# Recognizing a charged strand on SecB

An exposed β-strand offers a partner backbone hydrogen bonds, but any partner that takes them must also accommodate the surrounding side chains. On the target here, the preprotein translocase subunit SecB from Bacillota, the strand carries arginines, glutamines and an isoleucine, and the nearby helices mix acidic, basic and nonpolar groups. A 92-residue minibinder has to meet all of this with one surface.

The structures and binding effects described here are computed, and none is measured.

Target sequence: MIEYSLKALTADELSFKVNPIKAAPDTKFEIKPVFTRQIRQANENPKVNIVILECKIESTEESPKPFNLHARFVGVFEVNNMASDEDKRIFAINATETMFPYLRAAVTNLTADALINPLTLPVVPGATLFPEDRGPNQYTLNFDPKVVN

Starting binder sequence: SNSDEENDAQFIKHARRLIRAIRRGDDDGIYREGRRVNEFSHDESKHLKVLEVDAEKGTAEVEYILNGDKWIQVVSFDELAELLRRAMRARQ

Co-folded model of the target and the binder:
């Protein structure tokens, strides 16, 4: 059974930029954050695993947004008894559940600091944020990210 | 698609060459074939890239996808050969 603990957590990118979009006062924008997750094992100590959890909102011509937002968190975990691919899956899920509340708060704070309606990401189990995390016997949860009007 | 099959075939070709270079201790071959493997590692679901090679230590920094996650770690050349075999099997 894997054992893990968070030793450090840092946001190494917090950025927000308002886009100069002229729109009617009641214009609705559909905000669909894109999440990514990456794990790096430390060269000198394979028990140390660095998890990078990111959220991006980017305006495009096909899907214009009133802002661009990027939040990237880096979590340093000490992990024991992680050997199999299934152990790595479980760790990634648990690390996401540990880190996501901080990412969620950062997104809310970034939008609130710009004096726009704060964007609050939903509370989700880690197993549902990245659909690929579901194992053959895992309980499947529906995930429906909050849409900001 | 036809380009996906060509890409997979090229990956397998260069992955085999990289494994042979490792067995022979052909450092120039390891660097060369590592770069070639990367050129054909486009599919995020079957992704394996050789980011950095240290022939003196007999190690390589690799980037691969496991369960939808990008993993980056330093592995021995023996471990790299096993990762390459796994990535080849995924394309067959």
């Amino acid at each position: 059974m894997i054992e893990y603990s968070l030793k450090a957590l840092t946001a190494d990118e917090l950025s927000f930029k308002v886009n100069p979009i002229k729109a009617a006062p009641d214009t609705k924008f559909e905000i669909k954050p894109v999440f990514t997750r990456q794990i790096r094992q430390a060269n000198e100590n394979p028990k140390v695993n660095i998890v990078i959890l990111e959220c991006k909102i980017e305006s495009t011509e096909e899907s214009p947004k009133p802002f661009n937002l990027h939040a990237r968190f880096v979590g340093v975990f000490e992990v024991n008894n992680m050997a199999s691919d299934e152990d790595k899956r479980i760790f990634a899920i648990n690390a996401t559940e540990t880190m996501f509340p901080y990412l969620r708060a950062a997104v809310t704070n970034l939008t609130a600091d710009a004096l726009i309606n704060p964007l609050t990401l939903p509370v989700v189990p880690g197993a549902t944020l990245f659909p690929e995390d579901r194992g053959p016997n895992q309980y499947t949860l529906n995930f429906d990210p909050k849409v900001v009007n | 698609s036809n380009s996906d099959e060509e890409n997979d075939a090229q990956f397998i070709k260069h992955a085999r060459r990289l494994i042979r270079a490792i067995r022979r201790g052909d450092d120039d071959g390891i660097y060369r074939e590592g770069r070639r493997v990367n050129e054909f590692s486009h599919d995020e679901s079957k992704h394996l890239k050789v980011l950095e090679v240290d022939a003196e230590k007999g190690t390589a920094e690799v980037e691969y996808i496991l369960n939808g996650d990008k993993w980056i770690q330093v592995v021995s050349f023996d471990e790299l050969a096993e990762l390459l075999r796994r990535a080849m099997r995924a394309r067959q």

In the starting model, binder strand 3 pairs with the target strand, Lys70 and Ile72 supplying the backbone hydrogen bonds. Binder Trp71 lies against target Ile39, Met82 and Lys88. From binder strand 2, Tyr64 and Leu66 also reach target Lys88. Binder Glu61, Asp69 and Arg86 form salt bridges with target Arg40, Arg37 and Asp85, respectively. Each round edits the best design so far, called the parent sequence.

## Round 1: Glu33 to Leu, Leu48 to Phe, Val74 to Met

With Glu33 to Leu, Leu48 to Phe and Val74 to Met, predicted engagement with the target intensifies. Binder positions 33 (helix 2) and 48 (strand 1) make no lasting target contact, and Met74 on strand 3 rests against target Asn43 as valine does. The contacts do not explain the gain. All three edits are carried forward.

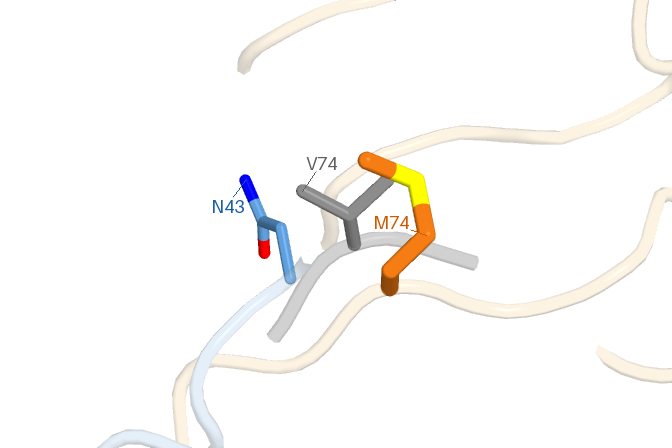
Val74 to Met beside target Asn43, with the old side chain in gray, the new in orange and the target in blue. Here and below, any dashes link polar atoms that lie close in one sampled model; the discussion ignores those that don't recur across predictions.

## Round 2: Glu63 to Met, Asp69 to Thr, Met74 to Ser

The prediction for Glu63 to Met, Asp69 to Thr and Met74 to Ser is that binding is up. On strand 3, Thr69 trades the salt bridge to target Arg37 for a hydrogen bond and lies along Arg37, Gln38 and Ile39. Binder Lys70 gains a backbone hydrogen bond to Arg37. Ser74 only grazes target Asn43, and position 63 stays out of contact. Closer strand pairing may be responsible, though no edit is isolated. All three are kept.

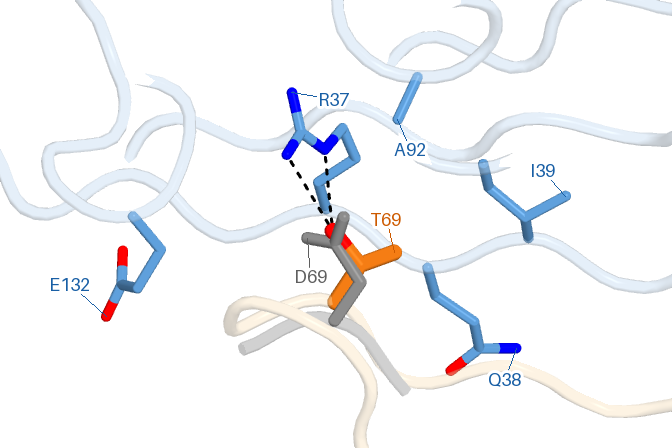
Asp69 to Thr with target Arg37, Gln38 and Ile39.

## Round 3: Ser74 to Thr

Given Ser74 to Thr, modelled binding stays about level. Threonine turns a glancing contact with target Asn43 into a hydrogen bond, which may be worth little more than the bonds to water it replaces. The parent sequence keeps Ser74.

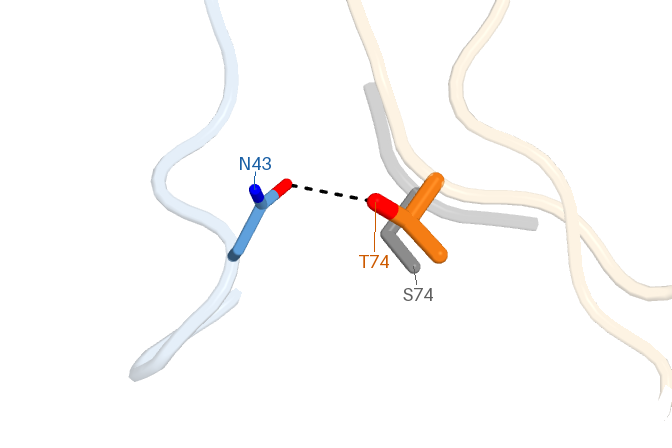
Ser74 to Thr beside target Asn43.

## Round 4: Glu61 to Tyr

Glu61 to Tyr on the binder sends predicted binding far below that of the parent sequence. The edit removes the strand 2 carboxylate that pairs with target Arg40, and the variant cannot be placed reliably on the target. Lost charge, ring bulk or both may be responsible. Glu61 stays.

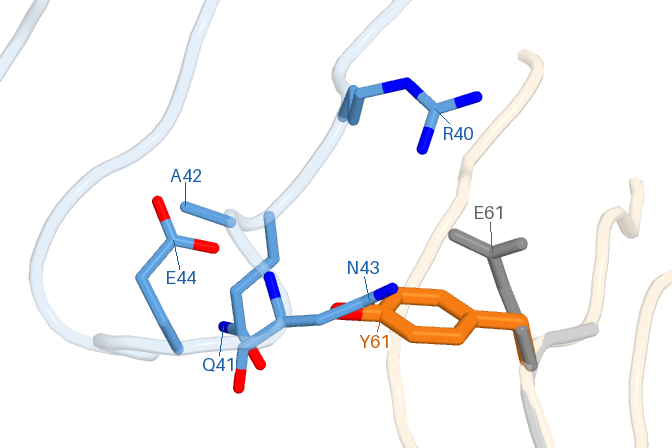
Glu61 to Tyr, laid onto the earlier pose, near target Arg40, Gln41 and Asn43.

## Round 5: Glu61 to Asp, Gly68 to Ala, Thr69 to Val

With Glu61 to Asp, Gly68 to Ala and Thr69 to Val in place, the binder is expected to underperform the parent sequence. The shorter Asp61 loses the bridge to target Arg40. Val69 keeps threonine's shape but cannot hydrogen-bond to target Arg37, and binder Lys70 loses its backbone bond to that residue. Ala68, in the loop, merely brushes Arg37. Any of these changes could contribute, and none is kept.

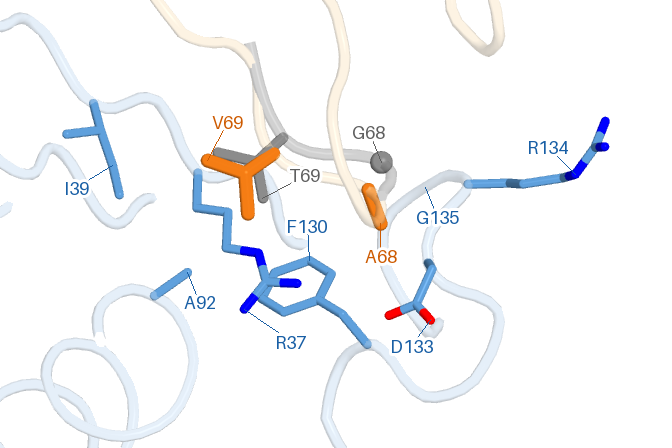
Thr69 to Val and Gly68 to Ala near target Arg37, Ile39 and Ala92.

## Round 6: Glu61 to Asp, Leu66 to His

Glu61 to Asp with Leu66 to His makes computed binding much weaker. Asp61 again falls short of target Arg40. On strand 2, His66 retains leucine's contacts with target Asp85 and Lys88 and adds a hydrogen bond to the Asp85 backbone. Burying a polar ring may cost more than that bond repays, but its effect cannot be separated from the lost bridge. Both edits are dropped.

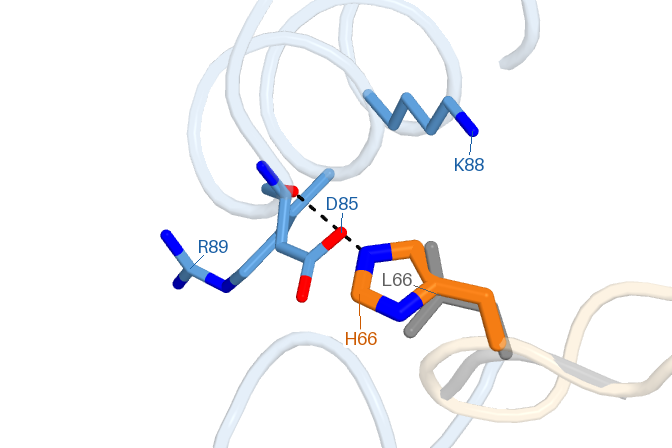
Leu66 to His with target Asp85, Lys88 and Arg89.

## Round 7: Glu82 to Arg

The Glu82 to Arg variant's engagement with the target is predicted to intensify. Neither side chain, on helix 3, holds a steady target contact in this comparison, and binder Ile72 loses its packing against target Gln38. The contacts offer no explanation, although longer-range electrostatics could play a part. Arg82 joins the parent sequence.

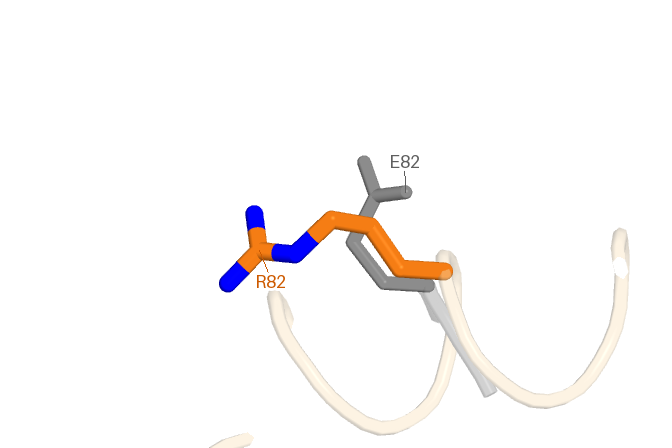
Glu82 to Arg, with no target residue close enough to draw.

## Round 8: Trp71 to Ala, Ile72 to Met, Ser74 to Asp

For Trp71 to Ala, Ile72 to Met and Ser74 to Asp, the prediction is that binding is sharply down. No dependable bound arrangement emerges. Alanine removes the broad ring that covers target Ile39, Met82 and Lys88, while methionine replaces a β-branched residue well suited to strand pairing. The missing ring is a plausible cause, but all three edits alter strand 3 together. They are discarded.

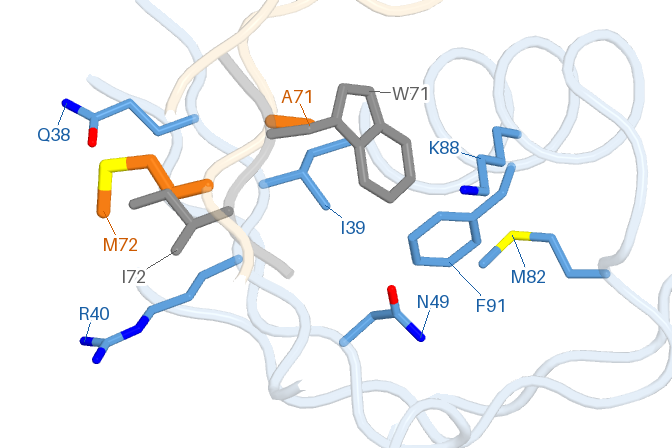
Ile72 to Met and Trp71 to Ala near target Ile39, Arg40, Met82 and Lys88.

## Round 9: Glu61 to Trp, Thr69 to Arg, Lys70 to Tyr

Given Glu61 to Trp, Thr69 to Arg and Lys70 to Tyr, predicted binding drops steeply. The complex is too uncertain to assign new contacts. The edits remove the acid paired with target Arg40, put a positive charge where threonine meets target Arg37, and add a ring where lysine lies on target Gln38. Each could hurt, and the parent sequence stands.

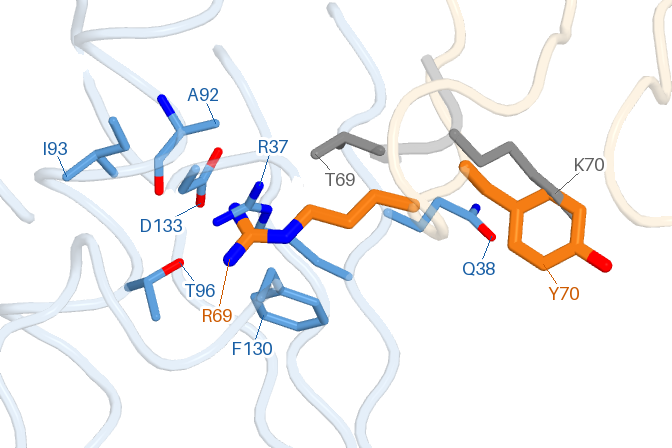
Thr69 to Arg and Lys70 to Tyr, laid onto the earlier pose, near target Arg37, Gln38 and Asp133.

## Round 10: Glu61 to Arg, Leu84 to Ile

Glu61 to Arg and Leu84 to Ile put modelled binding above that of the parent sequence. Arg61 gives up the bridge to target Arg40 and instead hydrogen-bonds to the Gln41 backbone and to Asn43, against which it also rests. Binder Ser74 gains a backbone hydrogen bond to target Gln41, and binder Glu79 a salt bridge with target Lys88.

Arginine's reach and hydrogen-bond donors appear to suit the end of the target strand. Ile84 on helix 3 has no persistent target contact, but an indirect contribution remains possible. Both edits are carried forward.

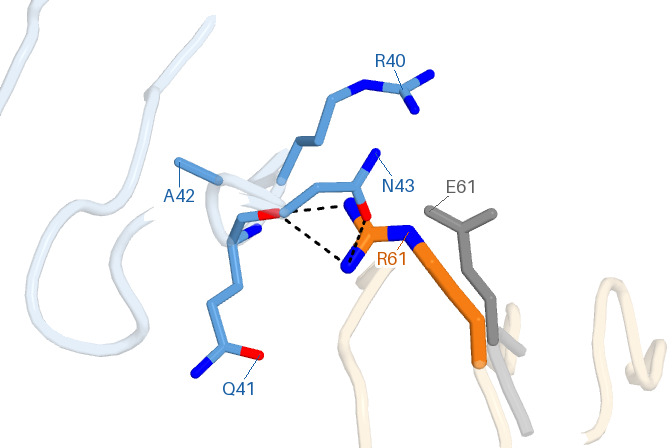
Glu61 to Arg with target Arg40, Gln41, Ala42 and Asn43.

## Round 11: Arg61 to Tyr

With Arg61 to Tyr in place, the binder is predicted to underperform the parent sequence by a wide margin. Tyr61 hydrogen-bonds to target Arg40 and the Gln41 backbone and still lies against Asn43. However, the hydrogen bond to Asn43 disappears, as does the bridge from binder Glu79 to target Lys88. Taken with round 4, this suggests that a rigid, neutral ring substitutes poorly for a flexible, charged chain here. Arg61 stays.

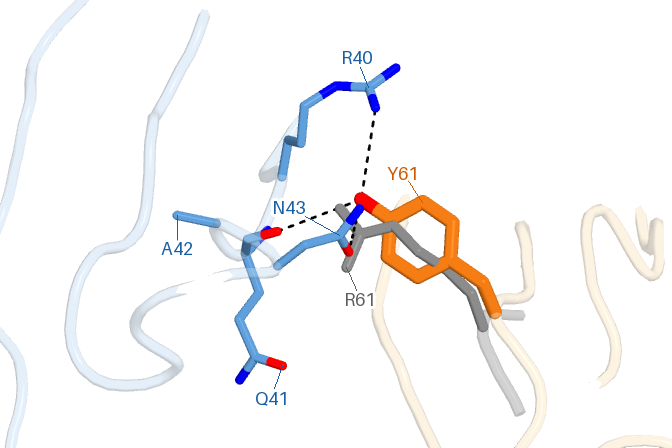
Arg61 to Tyr with target Arg40, Gln41, Ala42 and Asn43.

## Round 12: Tyr64 to Trp, Lys70 to Tyr

Tyr64 to Trp with Lys70 to Tyr makes predicted binding far weaker. The model finds no trustworthy placement. Tryptophan is larger than Tyr64 and lacks its hydroxyl, the likely partner of target Lys88. Tyr70 also features in round 9, but is not tested alone, so the cause remains open. Neither edit is kept.

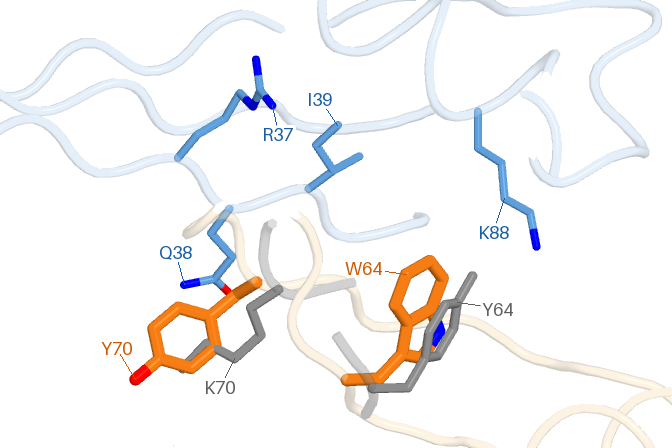
Lys70 to Tyr and Tyr64 to Trp, laid onto the earlier pose, near target Gln38, Ile39 and Lys88.

## Round 13: Gly68 to Glu, Thr69 to Ser

With Gly68 to Glu and Thr69 to Ser, computed engagement fades severely. The bound geometry is unresolved. Gly68 skims target Glu132 in the parent sequence, so glutamate may bring repulsion as well as restricting the loop. Serine lacks the methyl group that probably helps Thr69 sit on the target strand. Both edits are set aside.

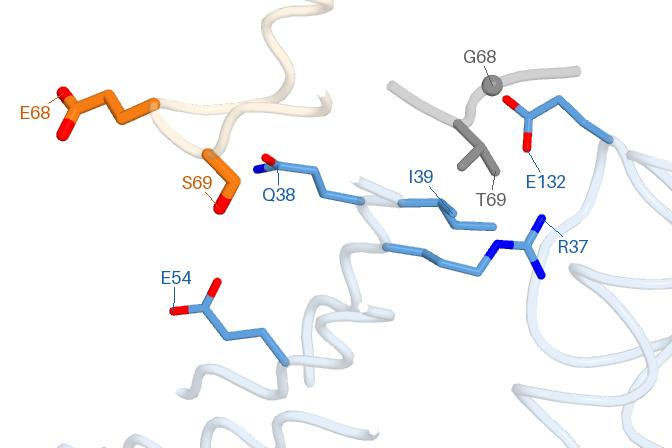
Thr69 to Ser and Gly68 to Glu, laid onto the earlier pose, near target Arg37, Ile39 and Glu132.

## Round 14: Arg61 to Glu, Asn67 to Gly, Asp78 to Glu

The call for Arg61 to Glu, Asn67 to Gly and Asp78 to Glu is that predicted binding is roughly flat. Glu61 recovers its bridge to target Arg40, while binder Ser74 and Glu79 lose the bonds gained in round 10. Gly67 barely meets the target, but its neighbors Leu66 and Gly68 gain contacts with target Arg89 and Asp133, respectively. Position 78 on helix 3 stays out of contact. Gains and losses seem to cancel, and the parent sequence is unchanged.

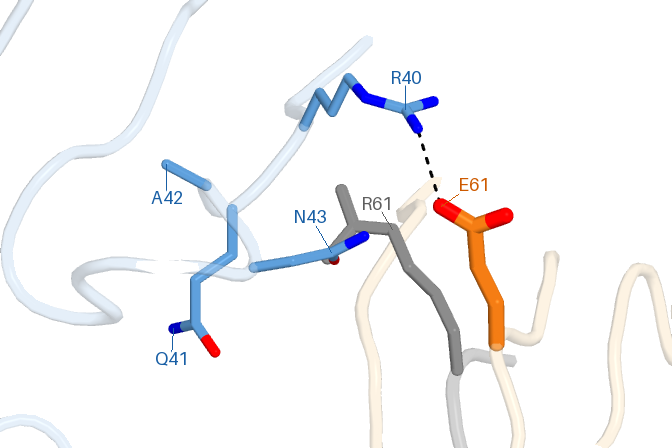
Arg61 to Glu with target Arg40, Gln41, Ala42 and Asn43.

## Round 15: Glu39 to Asp, Thr69 to Arg, Gln73 to Glu

Given Glu39 to Asp, Thr69 to Arg and Gln73 to Glu, expected binding drops a long way. Arg69 forms a salt bridge with target Asp133 but crowds the like charges of target Arg37 and Arg89. On strand 3, Glu73 turns a hydrogen bond with target Lys88 into a salt bridge, while binder Glu79 loses its own. Binder position 39, on helix 2, makes no steady contact. Repulsion may outweigh the new ion pairs. The edits are dropped.

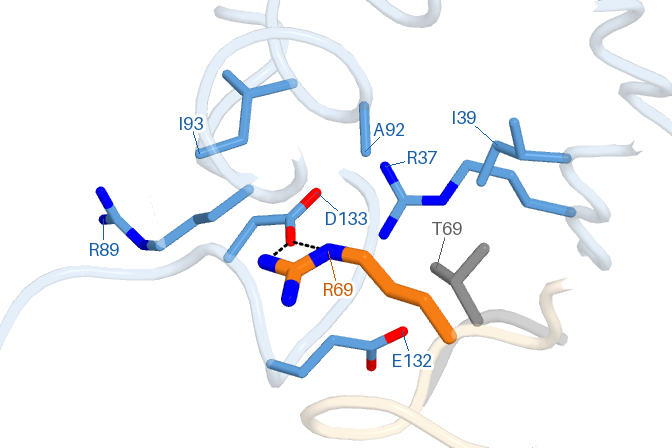
Thr69 to Arg among target Arg37, Arg89, Glu132 and Asp133.

## Round 16: Gln73 to Leu, Ser74 to Tyr

Gln73 to Leu and Ser74 to Tyr leave predicted binding below that of the parent sequence. Leu73 touches target Gln41 and Lys88 but lacks glutamine's hydrogen bond to the lysine. Tyr74 adds packing and a hydrogen bond at target Asn43, yet binder Arg61 loses its packing there and its bond to Gln41. Binder Tyr64 also loses its bond to Lys88. The ring may compete with Arg61 for space. Neither edit is retained.

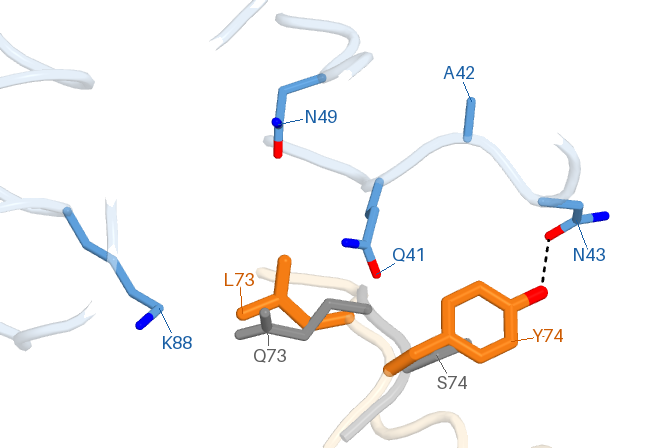
Gln73 to Leu and Ser74 to Tyr near target Gln41, Asn43 and Lys88.

## Round 17: Leu66 to Val, Ile72 to Val

With Leu66 to Val and Ile72 to Val in place, the modelled binder underperforms the parent sequence. Both valines keep their predecessors' contacts, but the surroundings change. Binder Asn67 and Trp71 gain contacts, whereas Arg61 and Ser74 lose hydrogen bonds to target Asn43 and Gln41, and Thr69 leaves target Gln38. Smaller side chains may let the sheet settle less favorably. Leu66 and Ile72 stay.

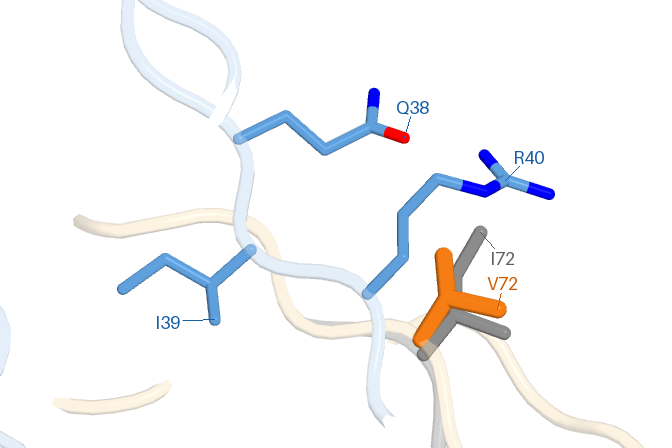
Ile72 to Val with target Gln38, Ile39 and Arg40.

## Round 18: Gly68 to Met, Thr69 to Asp, Lys70 to Ser

Gly68 to Met, Thr69 to Asp and Lys70 to Ser make predicted binding much weaker. No credible complex is obtained. The starting design docks with Asp69, so that residue alone seems an incomplete explanation. Losing the loop's glycine, or the lysine that lies against target Gln38, may add to the cost. The edits are not adopted.

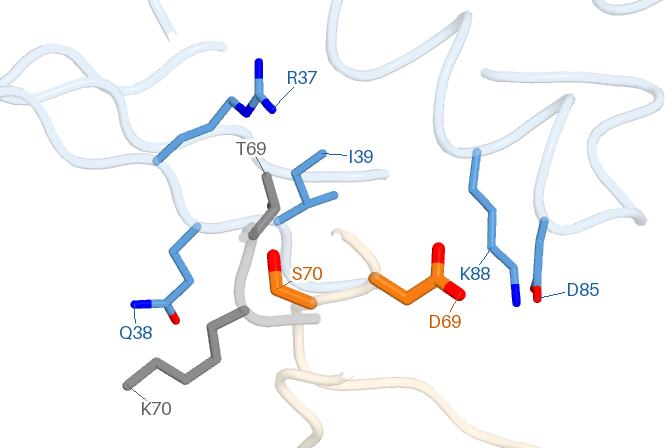
Thr69 to Asp and Lys70 to Ser, laid onto the earlier pose, near target Arg37, Gln38 and Ile39.

## The resulting design

The best design comes from round 10 and is predicted to bind far better than the start. Its net edits are Glu33 to Leu, Leu48 to Phe, Glu61 to Arg, Glu63 to Met, Asp69 to Thr, Val74 to Ser, Glu82 to Arg and Leu84 to Ile.

Final binder sequence: SNSDEENDAQFIKHARRLIRAIRRGDDDGIYRLGRRVNEFSHDESKHFKVLEVDAEKGTARVMYILNGTKWIQSVSFDELARLIRRAMRARQ

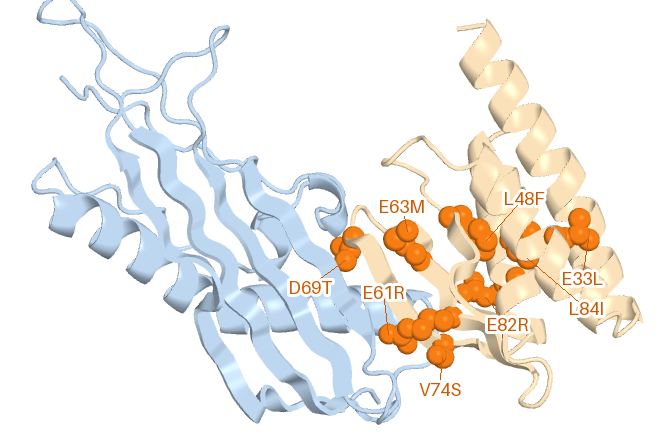
The final complex, with the target in pale blue, the binder in pale orange and side chains that differ from the start as orange spheres.

## What this site asks of a binder

The predictions favor a binder strand paired with target Ile39 and Gln41 through Lys70 and Ile72, with a broad ring such as Trp71 over target Ile39, Met82 and Lys88. They favor threonine at binder position 69, where it both packs and hydrogen-bonds, and a flexible, charged residue with enough reach at 61, either arginine or glutamate. Small, polar serine or threonine suffices at 74.

Around target Lys88, the favored design combines nonpolar Leu66, hydrogen bonds from Tyr64 and Gln73, and a salt bridge from Glu79. In the final model, binder Arg82 and Arg86 both pair with target Asp85.

The clearest edit to avoid is tyrosine at binder position 61. On the less certain evidence of combined edits, the predictions also disfavor aspartate or tryptophan at 61, arginine at 69, tyrosine at 70, replacing Gly68, and shrinking the nonpolar side chains at 66, 71 and 72.